Nanobody variants against the head-to-tail stopper

A phenylalanine on a loop, just after a pair of glycines, was the most distinctive residue of this site on the head-to-tail stopper. Binding effects and structures alike were predicted by computation, and nothing was measured in the laboratory.

Target sequence: MDPLKGFWTRKIRVRRLLGTGPYGDRHVDETAAETVLCRLKHENRLVRDSAGEEVVSRSRASMAATTPTIPTGSLVQVPGETAWRKVIAEDRHVGGFDHSPDYYSIELT

Starting nanobody: QLQLVESGGGLVQAGGSMRLSCAASRNIGYLNMGWHRQAPGKQRELVAKIVTDKTKYADSVKGRFTISRDNTKNTVYLQMNSLKVEDTAVYYCAAYSDVSAQTYWGQGTQVTVSS

Predicted starting complex, target first:
Amino acid sequence: MDPLKGFWTRKIRVRRLLGTGPYGDRHVDETAAETVLCRLKHENRLVRDSAGEEVVSRSRASMAATTPTIPTGSLVQVPGETAWRKVIAEDRHVGGFDHSPDYYSIELT
Amino acid sequence: QLQLVESGGGLVQAGGSMRLSCAASRNIGYLNMGWHRQAPGKQRELVAKIVTDKTKYADSVKGRFTISRDNTKNTVYLQMNSLKVEDTAVYYCAAYSDVSAQTYWGQGTQVTVSS
């Protein structure tokens, strides 16, 4: 059961990081970008990136807990923007032990 | 319709190990899955849960039980080590659908731990 289903009212486009190499990061092609239903929150927050350093997240997207992992370094386009923002943190929330729900979230530049 | 069938239960001595299996009738790759247990006279309790590839455990089983899945076999496992008499229960596999808002249950498998 997804008790948060009614909160997923916005759409983001996602291009997952496929790898890193000497010629830069590789992502899923723009023409194959995945659309994901989510809740968007646009607030500046301090978060920790994959290297453990504090960075500023300008937006957080929350989505169904069954969403396949969107690795840090992936690209996300929010509604109304043409630029692709970078995923700087992701977290999968497992509930059911403490009355919290399951959901997945990402932090964006 | 998703069907779940548990197997692998039985009698085991305290301190022993046992692996339960939960075979699903269709692809479970992104489903939230869990194991619950119910001892006689007690409420069913969540023991272990896997959401995509992240796991979480009840405090009473941490370090002893491991949930895992093999998507090529549509099967979820519960590896139970260092079993205690208090682990005696009927163990149920569960799948939690975010599409149907429904929990799917297997019929359960009995685990009995003898001292």
């Amino acid at each position: 059961m997804d008790p948060l289903k009614g909160f997923w009212t916005r759409k983001i486009r996602v291009r997952r990081l496929l790898g890193t190499g000497p010629y830069g990061d590789r992502h899923v092609d723009e023409t194959a970008a995945e659309t994901v239903l989510c809740r968007l929150k646009h607030e500046n927050r301090l978060v920790r990136d994959s290297a453990g350093e504090e960075v500023v997240s300008r937006s957080r997207a929350s989505m169904a807990a069954t969403t396949p992992t969107i690795p840090t370094g992936s690209l996300v386009q929010v509604p109304g923007e043409t630029a692709w923002r970078k995923v700087i943190a992701e977290d999968r929330h497992v509930g059911g032990f403490d009355h919290s729900p399951d959901y997945y979230s990402i932090e964006l530049t | 319709q998703l069907q779940l069938v548990e197997s692998g239960g039985g009698l085991v001595q305290a301190g022993g190990s046992m692996r339960l299996s939960c075979a699903a009738s269709r692809n479970i790759g992104y489903l939230n899955m869990g194991w619950h247990r119910q001892a006689p006279g007690k409420q069913r309790e969540l023991v272990a849960k896997i959401v995509t590839d992240k796991t979480k455990y009840a405090d009473s089983v941490k370090g002893r039980f491991t949930i895992s899945r093999d998507n090529t076999k549509n099967t979820v496992y519960l590896q139970m080590n260092s079993l205690k008499v208090e682990d005696t229960a009927v163990y149920y596999c569960a799948a939690y659908s975010d599409v149907s808002a429904q929990t799917y249950w297997g019929q359960g498998t009995q685990v009995t731990v003898s001292s």

Residues are numbered sequentially along each chain, not by an antibody scheme. The phenylalanine, target F97, shared its loop with V94, G95 and G96, following a strand that carried D91, R92 and H93. The site also included target D102, the loop from A64 to T69, and M1, D2 and K5 at the N-terminus.

In the starting model, binder K49, V51, T52, K54, K56 and A58 in CDR2 lay across the strand and loops, joined at target F97 by framework residue L46. Binder N32 in CDR1 reached target D102, while CDR3 met the N-terminus and target T66. Each mutant was made from the best design so far, called the parent sequence, and compared with it.

The L31I/V51Y form of the binder was predicted to grip the target far less tightly. Binder V51 had nestled against target A65, R92 and V94, while L31 in CDR1 had no consistent partner. The mutant could not be placed reliably on the target. A tyrosine ring may have been too large for the space that held valine, although the effects of the two mutations were not separated.

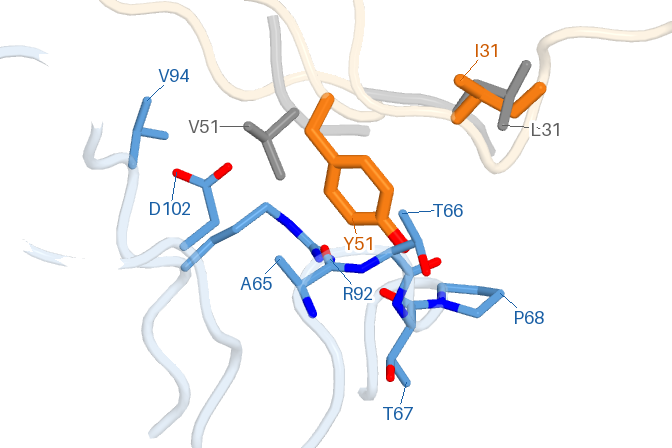
L31I and V51Y laid onto the parent's pose near target A65, T66, R92 and V94, with old side chains gray, new ones orange and target residues blue. In every panel, a dashed line is a polar contact in that particular model; the text counts only contacts that most of the models share.

Predicted affinity for the T52R/Y96F mutant went down sharply. Binder T52 had rested against target R92, hydrogen bonding to it and to the backbone of A65, whereas Y96 in CDR3 made no lasting contact. No dependable model of the complex emerged. Placing a long, positive side chain beside the target's arginine was a plausible cause, but Y96F may have contributed.

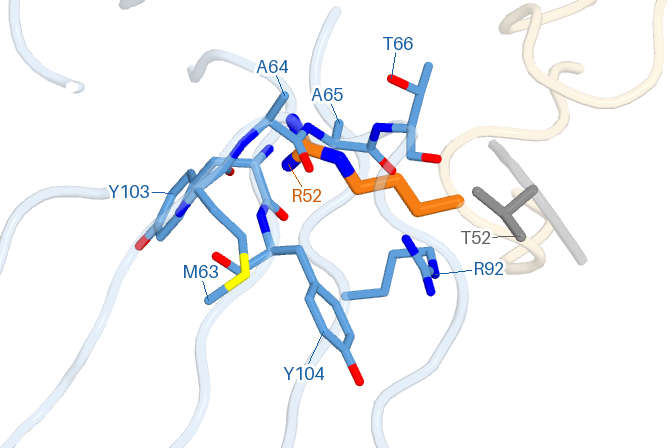
T52R laid onto the parent's pose, with target A64, A65, T66 and R92.

In the Y57F mutant, the predicted interaction with the target was strengthened. This CDR2 residue only grazed target F97, with or without its hydroxyl, and elsewhere binder T52 lost its hydrogen bond to target R92. The contacts did not explain the gain. Y57F was carried into the parent sequence.

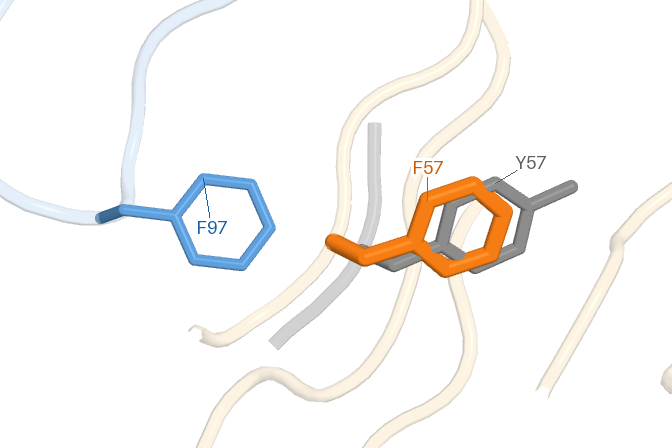
Y57F beside target F97.

In the K54R mutant, modelled binding was much weaker than in the parent sequence. Binder K54 had formed a salt bridge with target D91, hydrogen bonded to the backbone of R92, and lain along R92 and V94. Arginine kept the charge, yet the binding position became uncertain. Its broad, flat tip may have fitted poorly where the slimmer lysine reached the aspartate.

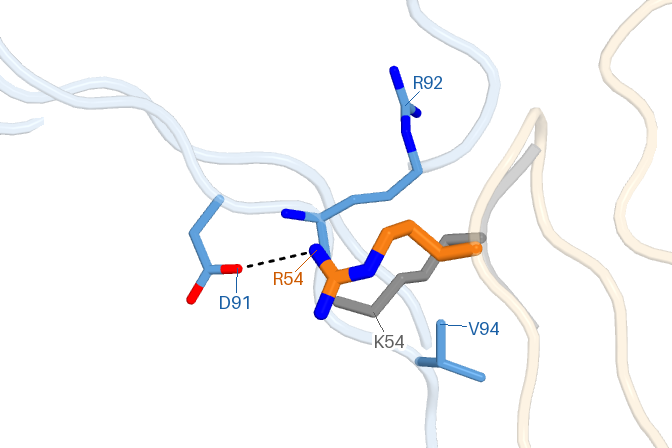
K54R with target D91, R92 and V94.

Binding-wise, the N32R mutant was predicted to be severely impaired. The hydrogen bond from binder N32 to target D102 became a salt bridge, and the arginine also bonded to the backbone of target M1, as did binder Y96. However, binder V51 lost contact with target R92, and binder D98 came close to the like charge of target D2. Accommodating the long side chain may have cost more than the new bonds returned.

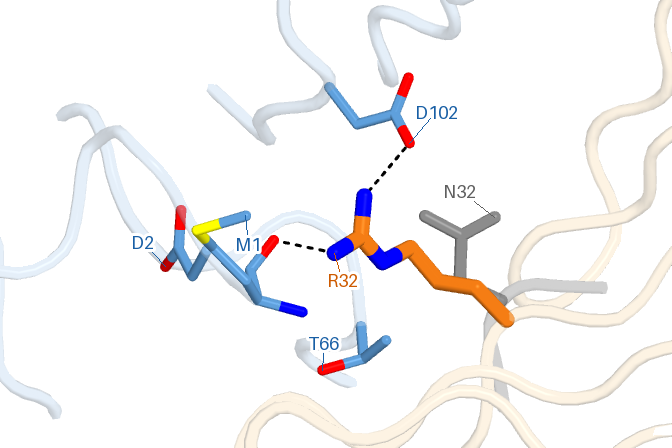
N32R with target M1, D2, T66 and D102.

The K54Y form of the binder was expected to hold the target much less tightly. Tyrosine could not reproduce the lysine's salt bridge to target D91, and it put a rigid ring where a flexible chain had followed R92 and V94. Either difference could explain why no convincing bound arrangement was found.

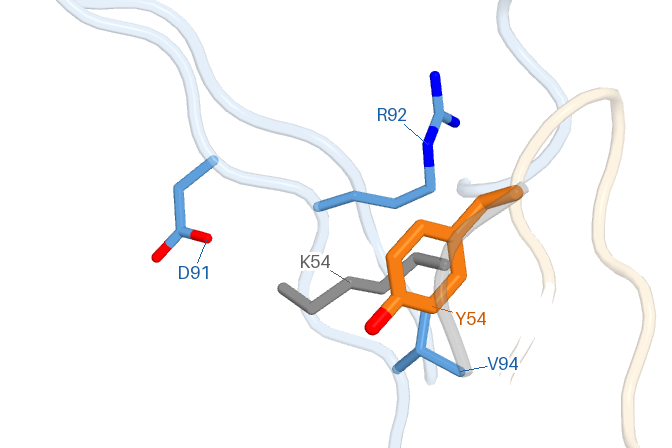
K54Y with target D91, R92 and V94.

Predicted affinity for the V51W/T52E mutant fell steeply. In the parent sequence both binder residues touched target R92, and V51 also met A65 and V94. Glutamate might in principle pair with that arginine, but the mutant had no trustworthy placement in which to see such a bond. Crowding by tryptophan was a reasonable explanation, though neither mutation was tested alone.

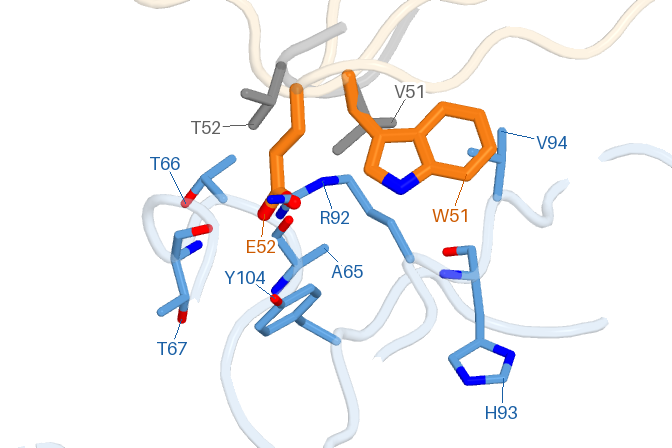
V51W and T52E laid onto the parent's pose, with target A65, T66, R92 and V94.

In the L31Y/T52R mutant, the computed interaction was greatly weakened. Binder L31 had only brushed target T66, and T52 had leaned on R92; the new contacts could not be assigned with confidence. Both mutants containing T52R fared badly, which was consistent with repulsion or crowding at target R92, but each carried another mutation too.

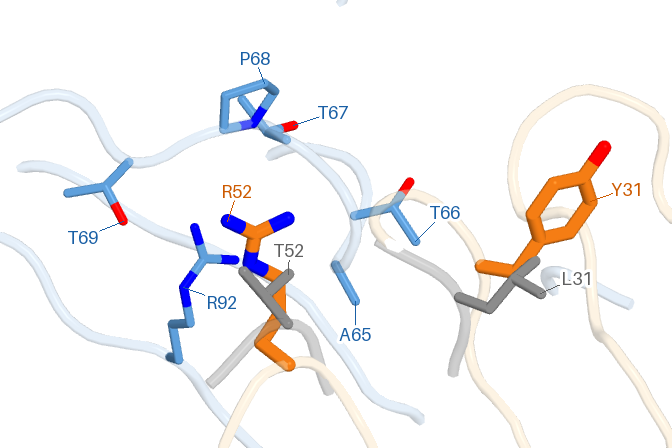
L31Y and T52R with target A65, T66, P68 and R92.

In the K49R mutant, the predicted association was far weaker than in the parent sequence. Binder K49 had stretched across target V94 and F97, ending in a hydrogen bond to the G95 backbone and a salt bridge with D102. With arginine, the model did not settle on a binding mode. Serving all these partners probably depended on lysine's length and compact tip as well as its charge.

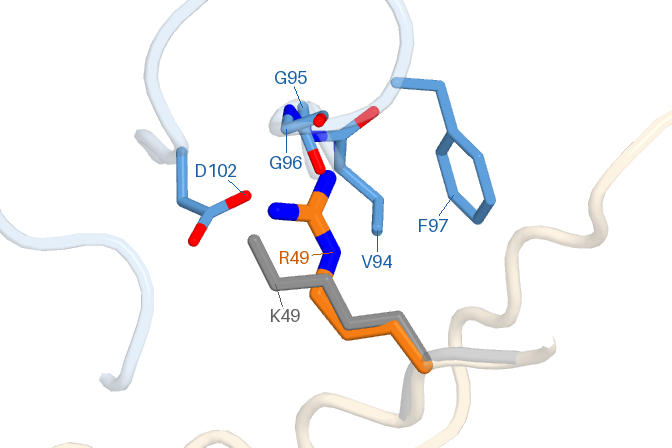
K49R laid onto the parent's pose, with target V94, G95, F97 and D102.

Predicted binding of the A101S mutant was impaired. This CDR3 residue sat against target M1 as either alanine or serine, and binder T52 regained its hydrogen bond to target R92. A hydroxyl may have suited the nonpolar methionine less well, although the contacts showed no clear loss.

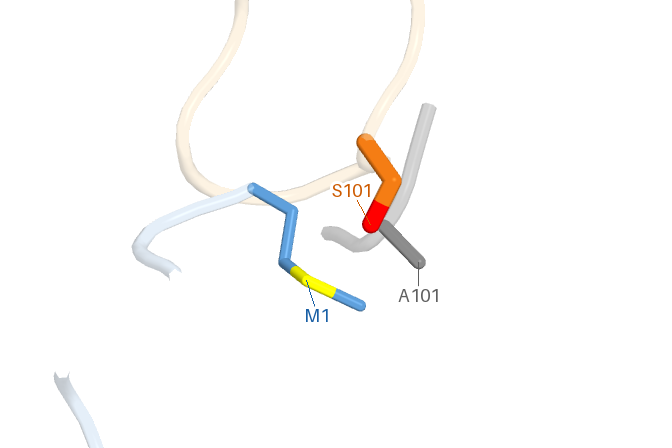
A101S beside target M1.

The V51I form of the binder was predicted to grip the target more tightly. Isoleucine kept valine's contacts with target A65, R92 and V94 and extended to T66 and D102. Its extra carbon appeared to fill spare room while preserving a branched, nonpolar shape. V51I joined Y57F in the parent sequence.

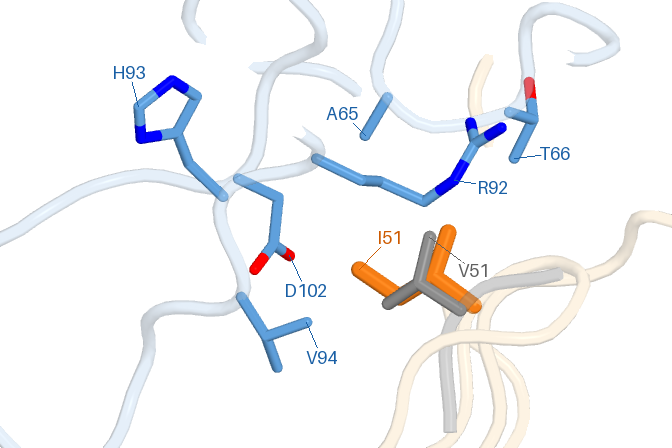
V51I with target A65, T66, R92, V94 and D102.

Predicted affinity for K49R, now made in the parent sequence containing I51, went down sharply again. The lysine had still linked target V94, G95, F97 and D102, and the arginine mutant again lacked a reliable placement. Fuller packing at binder position 51 apparently did not make this substitution easier to accept.

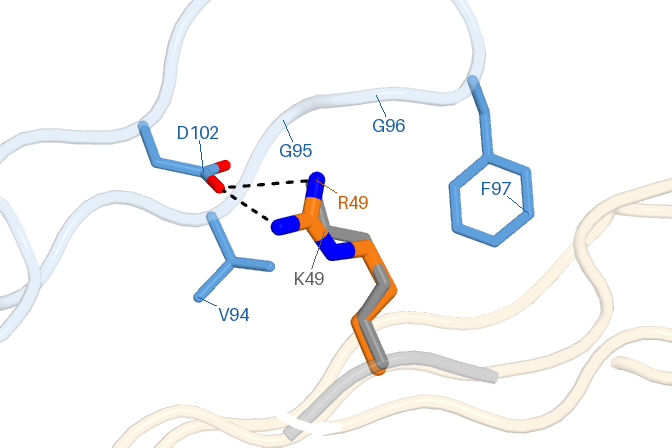
K49R with target V94, G95, G96, F97 and D102.

In the N32G/T52V mutant, the modelled interaction was strengthened. Glycine at binder position 32 gave up the hydrogen bond to target D102 and only skimmed T66. Valine at 52, similar in shape to threonine but with a methyl in place of the hydroxyl, stayed against target R92 and added contact with T66. A backbone hydrogen bond between binder D98 and target D2 disappeared. Better nonpolar packing may have outweighed the lost bonds, but neither mutation could be credited alone. Both entered the parent sequence.

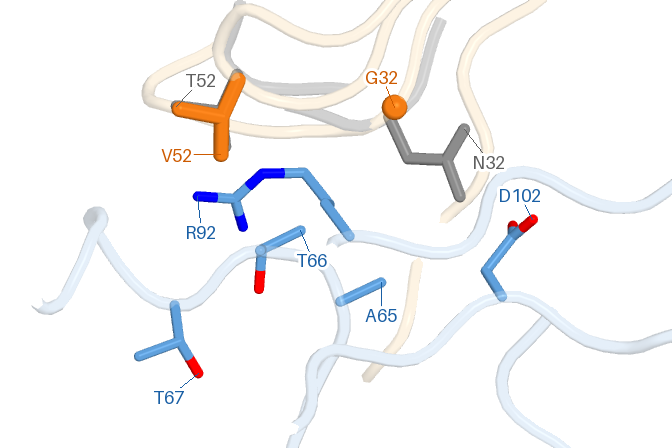
N32G and T52V with target A65, T66, R92 and D102.

In the I51N mutant, computed binding was much weaker than in the parent sequence. Binder I51 had fitted among target A65, T66, R92, V94 and D102, whereas asparagine left the complex poorly defined. Because the two side chains are similar in size, the result pointed to polarity: an amide is costly to bury unless it finds hydrogen bond partners.

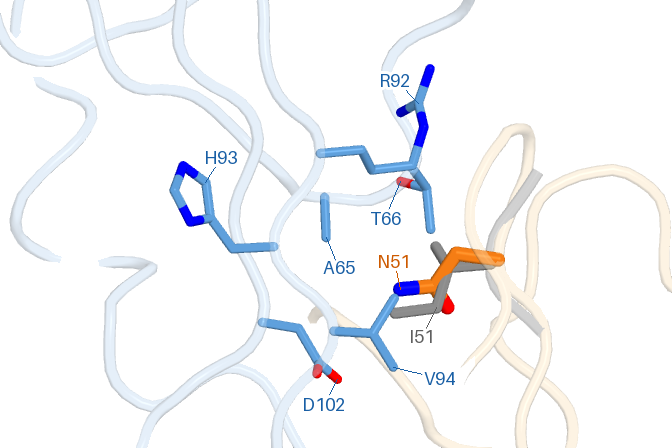
I51N laid onto the parent's pose, with target A65, T66, R92, V94 and D102.

In terms of predicted binding, the I51D/K54E mutant was badly impaired. Aspartate put a negative charge where isoleucine had touched target V94 and D102, and glutamate reversed the charge that had paired with target D91. No credible complex resulted. Repulsion from the target's aspartates was plausible at both positions, though their shares of the loss were unknown.

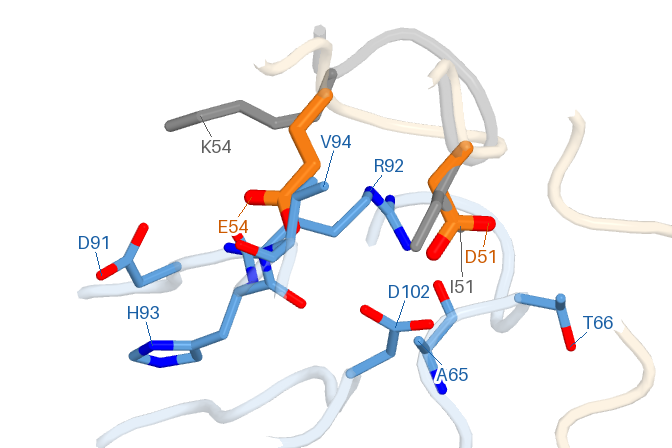
I51D and K54E laid onto the parent's pose, with target D91, R92, V94 and D102.

The I51R form of the binder was expected to hold the target far more loosely. Although isoleucine's neighbours included target D102, a possible partner for arginine, the mutant could not be positioned with any certainty. The space beside target A65 and V94 was probably too confined for a long charged group, and target R92 may have repelled it.

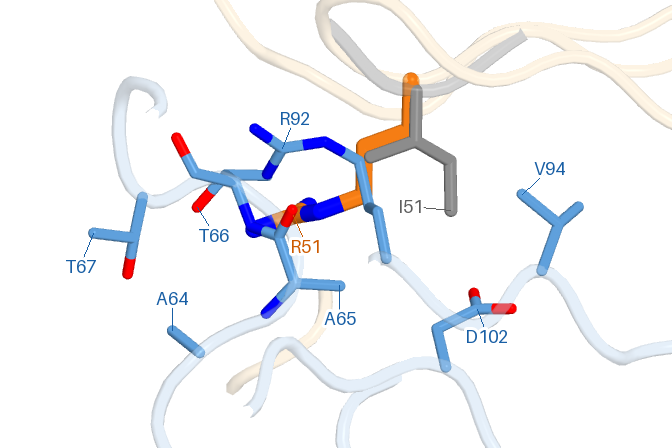
I51R laid onto the parent's pose, with target A65, T66, R92, V94 and D102.

Predicted affinity for the K49A mutant dropped a long way. Alanine lacked both the chain that had covered target V94 and F97 and the amino group that had bonded to G95 and D102, and no reliable binding mode remained. Together with K49R, this suggested that the position needed lysine's particular combination of reach, shape and charge.

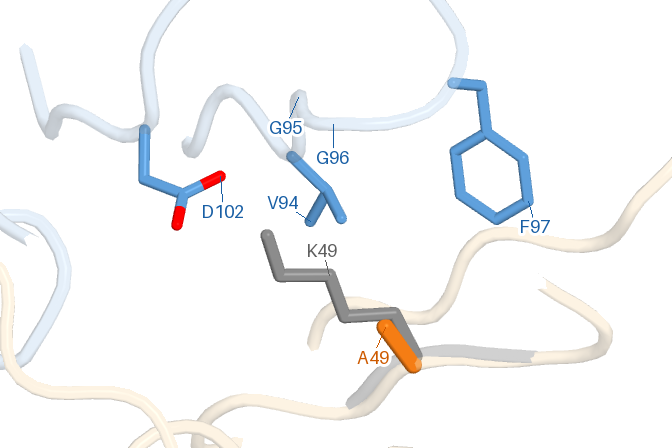
K49A laid onto the parent's pose, with target V94, G95, F97 and D102.

In the F57Y mutant, the predicted interaction was preserved at about the same level. Either ring made only glancing contact with target F97. The earlier advantage of phenylalanine was therefore not evident in this background, for reasons the contacts did not reveal. The parent sequence kept F57.

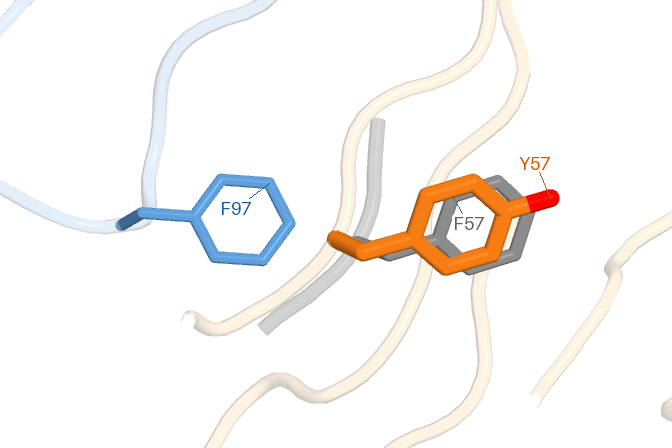
F57Y beside target F97.

In the K54F/V99I mutant, modelled binding was far weaker than in the parent sequence. Phenylalanine at binder position 54 still lay against target R92 but lost the salt bridge to D91 and the contact with V94. In CDR3, the backbone hydrogen bond from V99 to target K5 gave way to one between I99 and target M1. Losing the lysine was the likelier cause, given the other results at 54, although V99I was not tested separately.

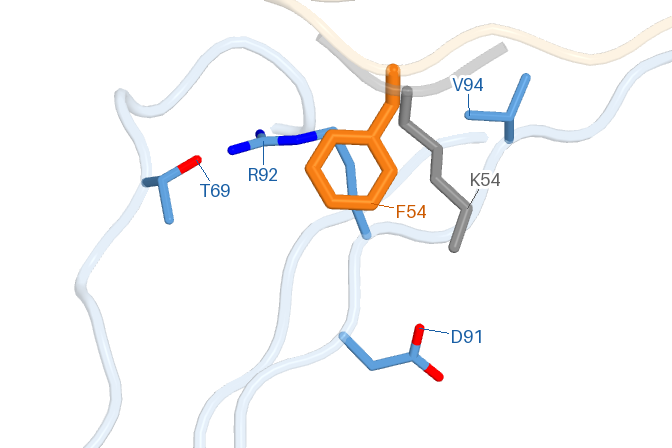
K54F with target T69, D91, R92 and V94.

The best design overall combined N32G, V51I, T52V and Y57F. It was predicted to bind far better than the starting nanobody, and its interface was modelled with confidence.

Final nanobody: QLQLVESGGGLVQAGGSMRLSCAASRNIGYLGMGWHRQAPGKQRELVAKIIVDKTKFADSVKGRFTISRDNTKNTVYLQMNSLKVEDTAVYYCAAYSDVSAQTYWGQGTQVTVSS

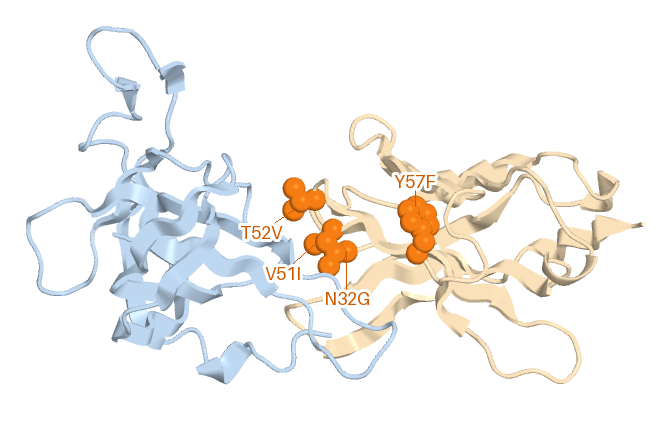
The whole final complex, with the target pale blue, the binder pale orange and the side chains that differ from the start shown as orange spheres.

The predictions favored an interface carried by CDR2, with lysines on either side of a compact nonpolar centre. Binder K49 linked the target's V94 to F97 loop with D102, and binder K54 paired with target D91. No replacement tried at either position was tolerated, even arginine. Between them, position 51 did best with isoleucine, ahead of valine, while valine at 52 was favored in combination with glycine at 32.

Around that centre, binder L46, K56 and A58 lay against target F97, binder D53 formed a salt bridge with target R92, and binder Y30 rested on target P68. None of these was varied, so their preferences remained open. CDR3 held the target's N-terminus partly through backbone hydrogen bonds, with alanine preferred to serine at binder position 101. Position 57 accepted phenylalanine or tyrosine in the final background.

The predictions argued against replacing K49 or K54, putting polar or charged side chains at 51, or placing arginine at 32. Large aromatic rings at 51 and charged residues at 52 also looked unfavorable, though that evidence came only from double mutants. Overall, they favored keeping both lysines and fitting modest, branched nonpolar side chains against target A65, T66, R92 and V94.